Designing a nanobody against a Flavobacteriaceae four-helix bundle protein

The target is a four-helix bundle protein from Flavobacteriaceae. The site is a mostly helical surface where acidic side chains surround hydrophobic ones. All structures and outcomes here are computed by a structural model: plausible, but untested by experiment.

Target sequence: MIQKGFENLIAWQKARAVNKMTYELGQTSTSKRETVLEKQLRRTAVSISSNIAEGCGRRSKKEFIRFSDIAKGSCNELKSQLYLAVDVNHITQEEFEETFALTDEVSKAIFGLMKHLGKTK

Starting nanobody: EVQLVESGGGLVQPGGSLRLSCAASGFTSSFGIMSWVRQAPGKGLEWVSYIILRAGITNYADSVKGRFTISRDNSKNTLYLQMNSLRAEDTASYYCARGHPQYSKNIVWGQGTLVTVSS

Predicted starting complex, target first:
Amino acid sequence: MIQKGFENLIAWQKARAVNKMTYELGQTSTSKRETVLEKQLRRTAVSISSNIAEGCGRRSKKEFIRFSDIAKGSCNELKSQLYLAVDVNHITQEEFEETFALTDEVSKAIFGLMKHLGKTK
Amino acid sequence: EVQLVESGGGLVQPGGSLRLSCAASGFTSSFGIMSWVRQAPGKGLEWVSYIILRAGITNYADSVKGRFTISRDNSKNTLYLQMNSLRAEDTASYYCARGHPQYSKNIVWGQGTLVTVSS
Repeated sequence: MIQKGFENLIAWQKARAVNKMTYELGQTSTSKRETVLEKQLRRTAVSISSNIAEGCGRRSKKEFIRFSDIAKGSCNELKSQLYLAVDVNHITQEEFEETFALTDEVSKAIFGLMKHLGKTK
Repeated sequence: EVQLVESGGGLVQPGGSLRLSCAASGFTSSFGIMSWVRQAPGKGLEWVSYIILRAGITNYADSVKGRFTISRDNSKNTLYLQMNSLRAEDTASYYCARGHPQYSKNIVWGQGTLVTVSS
């Protein structure tokens, strides 16, 4: 059996879906060039999944919690950026709602993970 | 313009199963968030479940986790709620909604379908 640590984490699976969604945002306009805002959204989304995976790969629960906390911070950053994106009509209200809700789901999953790790010695 | 029509409610014994349907029309987009909400007699609204349509990601209230399943047909504007292991406290009017109060400015509601769980 292939060892699949971070791929089994609900938080990572949902973060993967957030990444996909950030590349699908704004596709109804043009796909000729990536705006500054689109680039920032995508960078922030990658940070979420990347930090979860890196934390999972560390040898200690303390490091895992630390990287998970960074990922949770990136969830808040992405939420803030989504408000800007919808406010300036770079994304639709529906795109905002879906991506924001999924990001919130990731944040909740990360919190649950951190809580679990903090309870085990 | 957006219309939601629920069906599938009725009387069922405790431990039984029921599937609710919500036919949707008039959407400006096939994506978004859809929800099931219930209101027990004399109680406030309880958000039972939602689905992020594009991602297929679902969420459930703790009171129904493991018993209820929200779903949608790939090609349809139809939302489902499969309710298993029903209990008396599941008795409520069940509403389909487009949106979620935490994430949406505007919510479109159906008329509701009554589910009664009783011997």

Numbering runs sequentially along each chain, without an antibody scheme. Mutations are always in the nanobody, whose binding loops are CDR1, CDR2 and CDR3. Each variant is made from and compared with the parent sequence, the best design so far.

1. Q: What does I52V+S104I do? A: Computed binding goes down sharply. In the parent sequence, Ile52 in CDR2 rests against target Glu98, Ala101 and Leu102, and Ser104 in CDR3 hydrogen-bonds to target Glu97. The variant has no reliable pose, so neither mutation can be singled out.

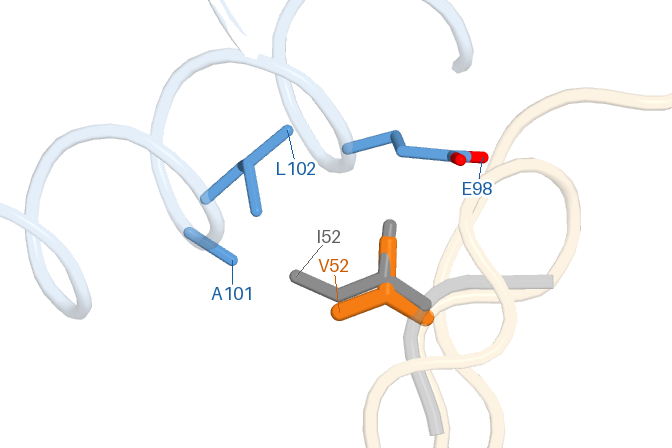
I52V beside target Glu98, Ala101 and Leu102, with the old side chain gray, the new one orange and target residues blue. Throughout, dashed lines are the polar contacts of just the one model drawn; the text counts only contacts that most of the models share.

2. Q: How does R54S in CDR2 fare? A: Computed binding goes up. Arg54 lies against target Met21 and forms a salt bridge with target Glu24. Serine gives up both, but keeps the backbone hydrogen bond to target Glu98 and adds another. Nanobody Leu53 and Phe31 also gain contacts with that glutamate, suggesting that a smaller residue lets the loops settle around it. R54S is carried forward.

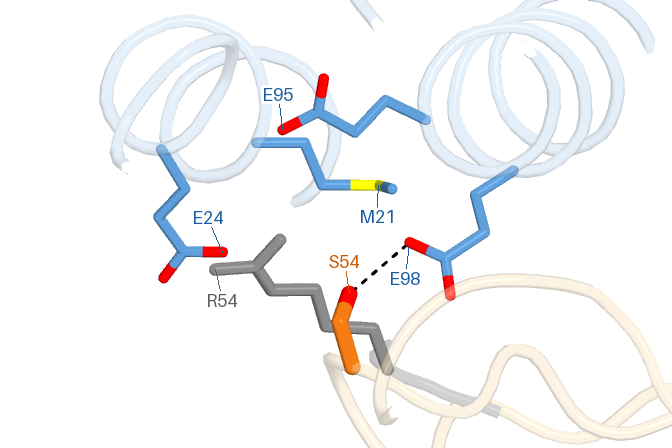
R54S with target Met21, Glu24, Glu95 and Glu98.

3. Q: What happens with S104I alone? A: Computed binding goes down steeply. Isoleucine still touches target Glu97 but cannot replace serine's hydrogen bond. A carboxylate probably suits a small hydroxyl partner better than a bulky hydrocarbon.

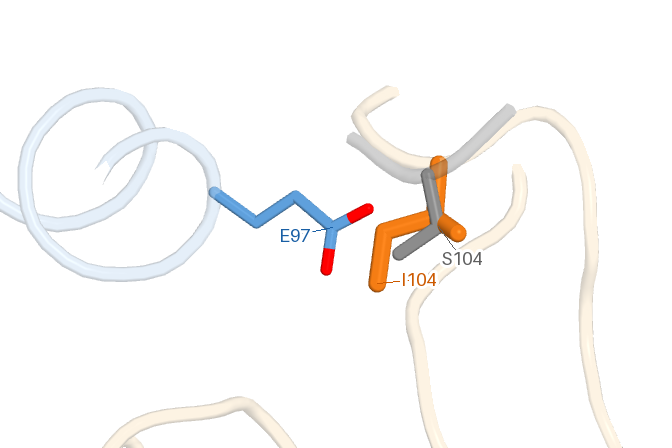
S104I with target Glu97.

4. Q: What follows from G32R+Y103K? A: Computed binding goes down a long way. Arg32 in CDR1 trades glycine's backbone hydrogen bond to target Glu98 for salt bridges with Glu95 and Glu98. Lys103 in CDR3 pairs with target Asp104 but loses tyrosine's packing on Phe100, Ala101 and Asp104. The pose shifts, and the new charge pairs apparently cannot offset the lost fit.

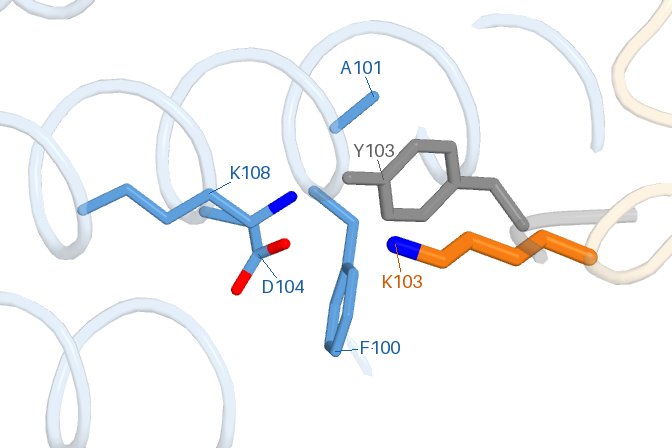
Y103K with target Phe100, Ala101, Asp104 and Lys108.

5. Q: What is the effect of G32I? A: Computed binding goes down. The backbone hydrogen bond to target Glu98 survives and CDR2 even gains contacts, so the contacts do not explain the drop. The loop may need glycine's small size or backbone freedom.

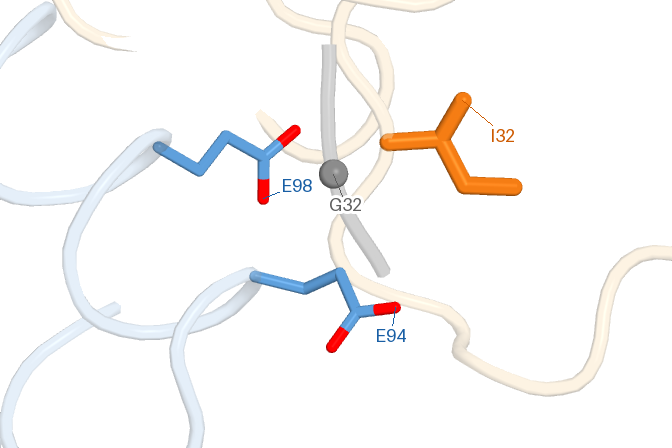
G32I with target Glu94 and Glu98.

6. Q: How does F31M+I52L compare? A: Computed binding goes up. In CDR1, Phe31 touches target Glu94, Glu95 and Glu98, whereas flexible Met31 reaches Glu24, Leu25 and Glu95. Leu52 keeps isoleucine's packing on target Glu98 and Leu102. Nanobody Ser54 moves its side-chain hydrogen bond to target Glu24, and nanobody Ala55 adds a backbone bond to target Glu98. The pair shares the credit and enters the parent sequence.

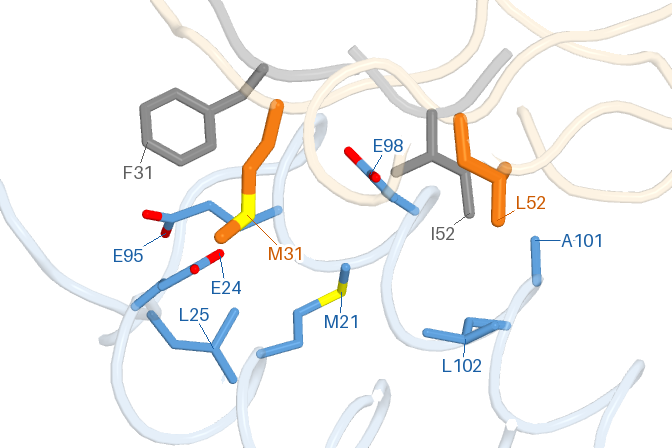
F31M+I52L with target Met21, Glu24, Leu25, Glu95, Glu98, Ala101 and Leu102.

7. Q: What does G32N do? A: Computed binding goes down. Asparagine keeps the backbone bond to target Glu98 and adds no contact of its own. With a polar and a hydrophobic replacement both faring worse, having a side chain here at all may be the problem.

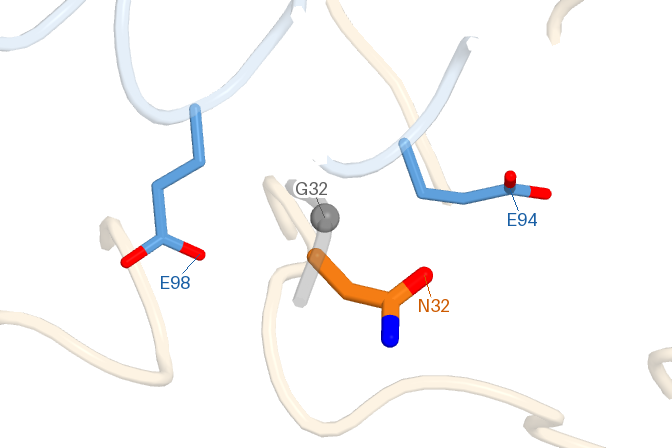
G32N with target Glu94 and Glu98.

8. Q: What comes of G32T+Y103S? A: Computed binding goes down heavily, and the model cannot place the nanobody with confidence. The pair removes both the glycine beside target Glu98 and the ring covering target Phe100, Ala101 and Asp104. Either could contribute.

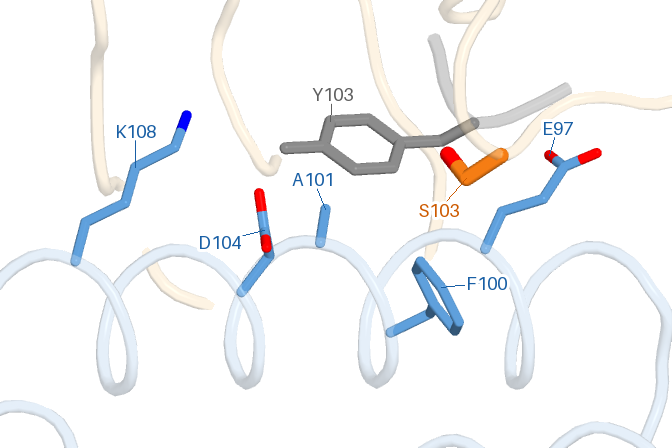
Y103S with target Glu97, Phe100, Ala101, Asp104 and Lys108.

9. Q: How does L52N+S104R fare? A: There is a large drop in computed binding. Asn52 gains a hydrogen bond to target Glu105 but loses leucine's hydrophobic contact with target Leu102. Arg104 replaces serine's hydrogen bond with salt bridges to target Glu94 and Glu97. Added polar contacts do not guarantee a better fit, though the cost cannot be divided between the mutations.

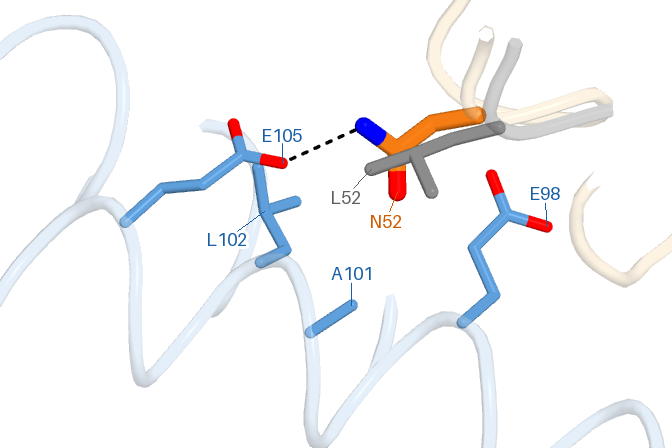
L52N with target Glu98, Ala101, Leu102 and Glu105.

10. Q: What happens with M31F+Q102P? A: Computed binding goes up. The restored Phe31 keeps methionine's contacts with target Glu24, Leu25 and Glu95 and adds Met21 and Glu94. In CDR3, Pro102 gives up glutamine's hydrogen bond to target Asp104 and makes no lasting contact. Broader packing or a stiffer loop might explain the gain. Both mutations are kept.

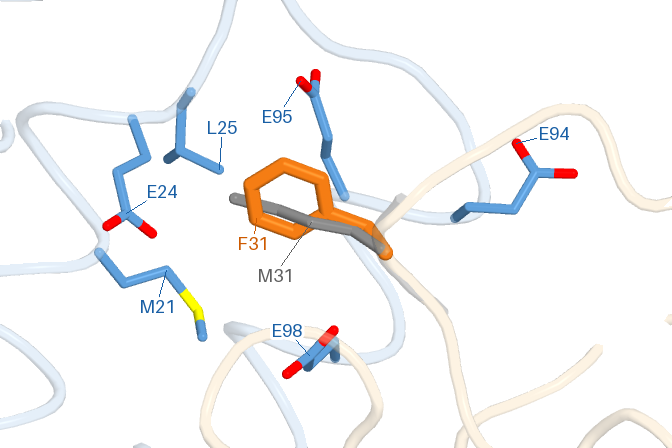
M31F with target Met21, Glu24, Leu25, Glu94, Glu95 and Glu98.

11. Q: What is the effect of L53I in CDR2? A: Computed binding is about the same. Both residues bond to target Glu98 through the backbone, which likely makes the swap neutral. The parent sequence keeps Leu53.

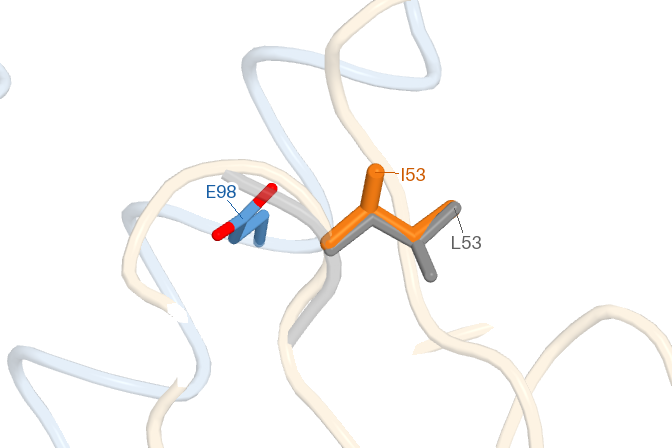
L53I with target Glu98.

12. Q: What follows from F31Y+L52R? A: Computed binding goes down drastically, with no dependable pose. Tyrosine adds a hydroxyl to the ring that sits on target Met21 and Leu25, and arginine puts a charge where leucine meets target Leu102. Either might disrupt hydrophobic packing.

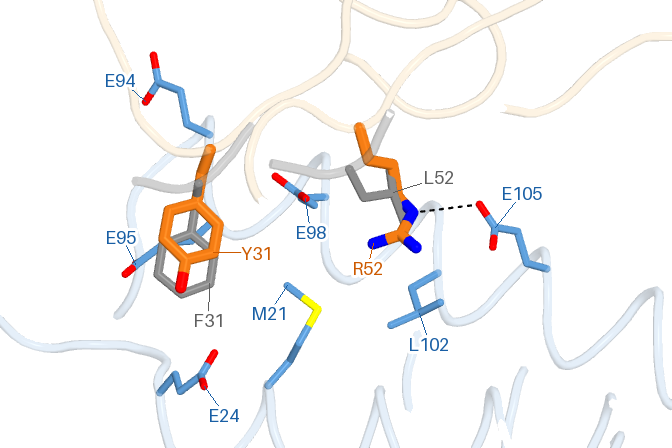
F31Y+L52R with target Met21, Glu24, Glu94, Glu95, Glu98, Leu102 and Glu105.

13. Q: How does I57L in CDR2 compare? A: Computed binding holds roughly level. Ile57 touches target Leu102, while leucine touches target Lys14 and Glu105 instead. The contacts seem interchangeable, and Ile57 stays.

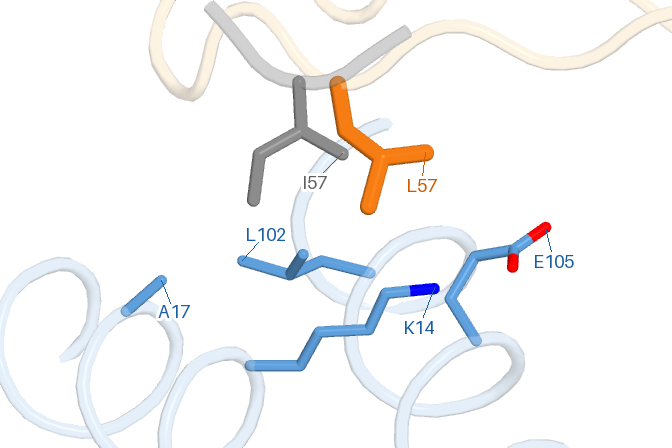
I57L with target Lys14, Ala17, Leu102 and Glu105.

14. Q: What does F31L+I57V do? A: Computed binding goes down. Leu31 retains target Glu94 and Glu95 but no longer reaches Met21, Glu24 or Leu25. Val57 still touches target Leu102. The lost reach at position 31 is the likelier cause, although it is not tested alone.

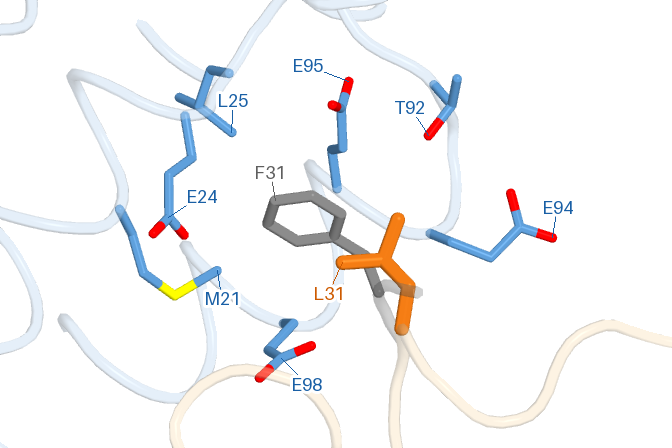
F31L with target Met21, Glu24, Leu25, Thr92, Glu94, Glu95 and Glu98.

15. Q: What comes of I57Y? A: Computed binding barely moves. Tyrosine keeps the contact with target Leu102 and adds Lys14 and Ala17, while nanobody Tyr50 loses its packing on target Glu105. Position 57 appears tolerant, and the parent sequence stands.

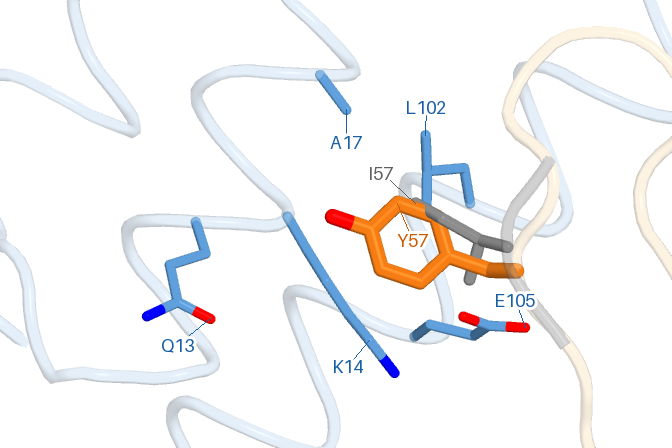
I57Y with target Gln13, Lys14, Ala17, Leu102 and Glu105.

16. Q: How does L52H fare? A: Computed binding is essentially unchanged. Histidine keeps leucine's contacts with target Glu98 and Leu102, adds Ala101 and hydrogen-bonds to Glu105, while nanobody Ile33 loses target Glu97. Some polarity seems acceptable when the packing survives. Leu52 remains.

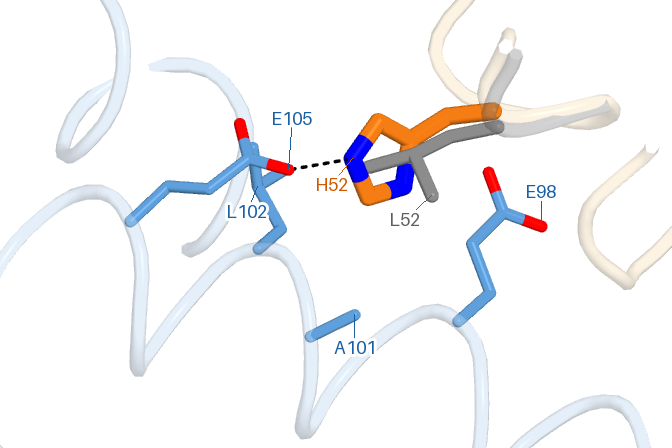
L52H with target Glu98, Ala101, Leu102 and Glu105.

17. Q: What happens with Y50S+L53F in CDR2? A: Computed binding goes down. Tyr50 packs against and hydrogen-bonds to target Glu105, and the shorter serine does neither. Phe53 preserves the backbone bond to target Glu98. That points to the missing tyrosine, though the phenylalanine may also play a part.

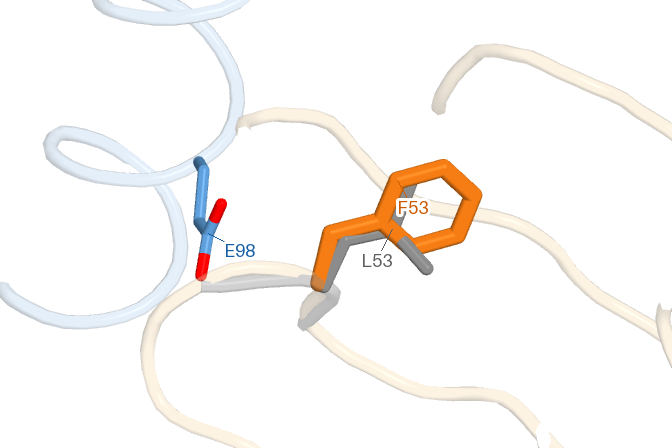
L53F with target Glu98.

18. Q: What is the effect of L52F? A: Computed binding stays about where it is. The ring keeps target Glu98 and Leu102 and adds Ala101 and Glu105, but nanobody Ile33 and Tyr50 each lose a packing contact. The changes may cancel, and the variant is not adopted.

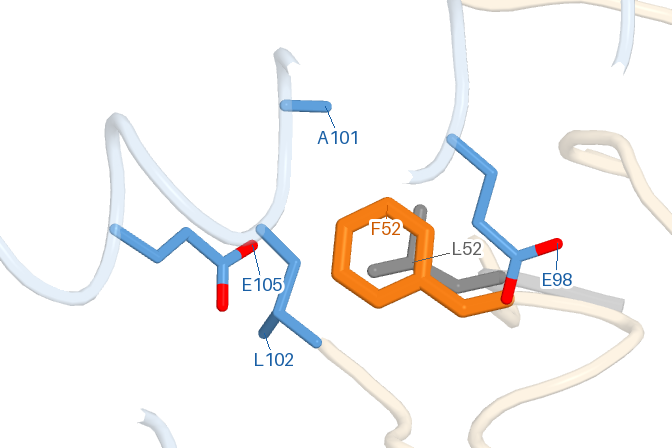
L52F with target Glu98, Ala101, Leu102 and Glu105.

The best design is variant 10, which differs from the start by I52L+R54S+Q102P. Its computed binding is far above the start's, and its interface is predicted with confidence.

Final nanobody: EVQLVESGGGLVQPGGSLRLSCAASGFTSSFGIMSWVRQAPGKGLEWVSYILLSAGITNYADSVKGRFTISRDNSKNTLYLQMNSLRAEDTASYYCARGHPPYSKNIVWGQGTLVTVSS

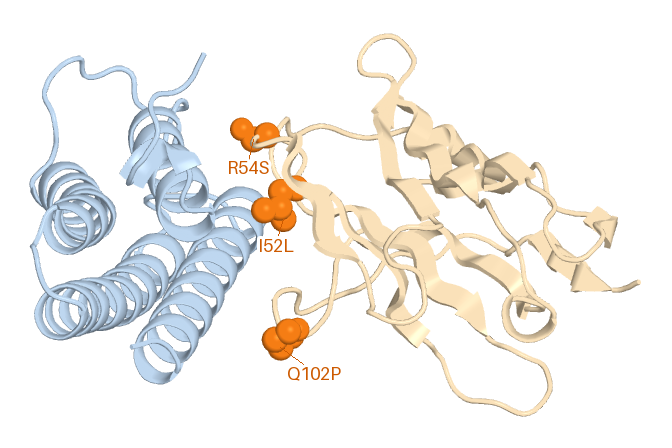
The final complex, with the target pale blue, the nanobody pale orange and side chains that differ from the start as orange spheres.

What does this target want from a binder? The predictions favor backbone hydrogen bonds to target Glu98 from nanobody positions 32, 53, 54 and 55, with glycine at 32 and a small serine at 54. Around that center they favor Phe31 spanning target Met21, Leu25 and nearby glutamates, and a side chain at 52 that covers target Leu102, whether leucine, histidine or phenylalanine. Ser104 supplies a hydroxyl for target Glu97. Tyr50 on target Glu105 and Tyr103 on target Phe100, Ala101 and Asp104 also look worth keeping, though they are changed only in paired mutations. Position 57 accepts several hydrophobic side chains, and position 102 needs no target contact.

The predictions disfavor a side chain at 32, bulk at 104, and probably smaller residues at 31, 50 or 103. Despite the acidic surface, every variant that introduces arginine or lysine has much lower computed binding, although each carries two mutations. Close packing and well-placed hydrogen bonds appear to matter more here than opposite charge.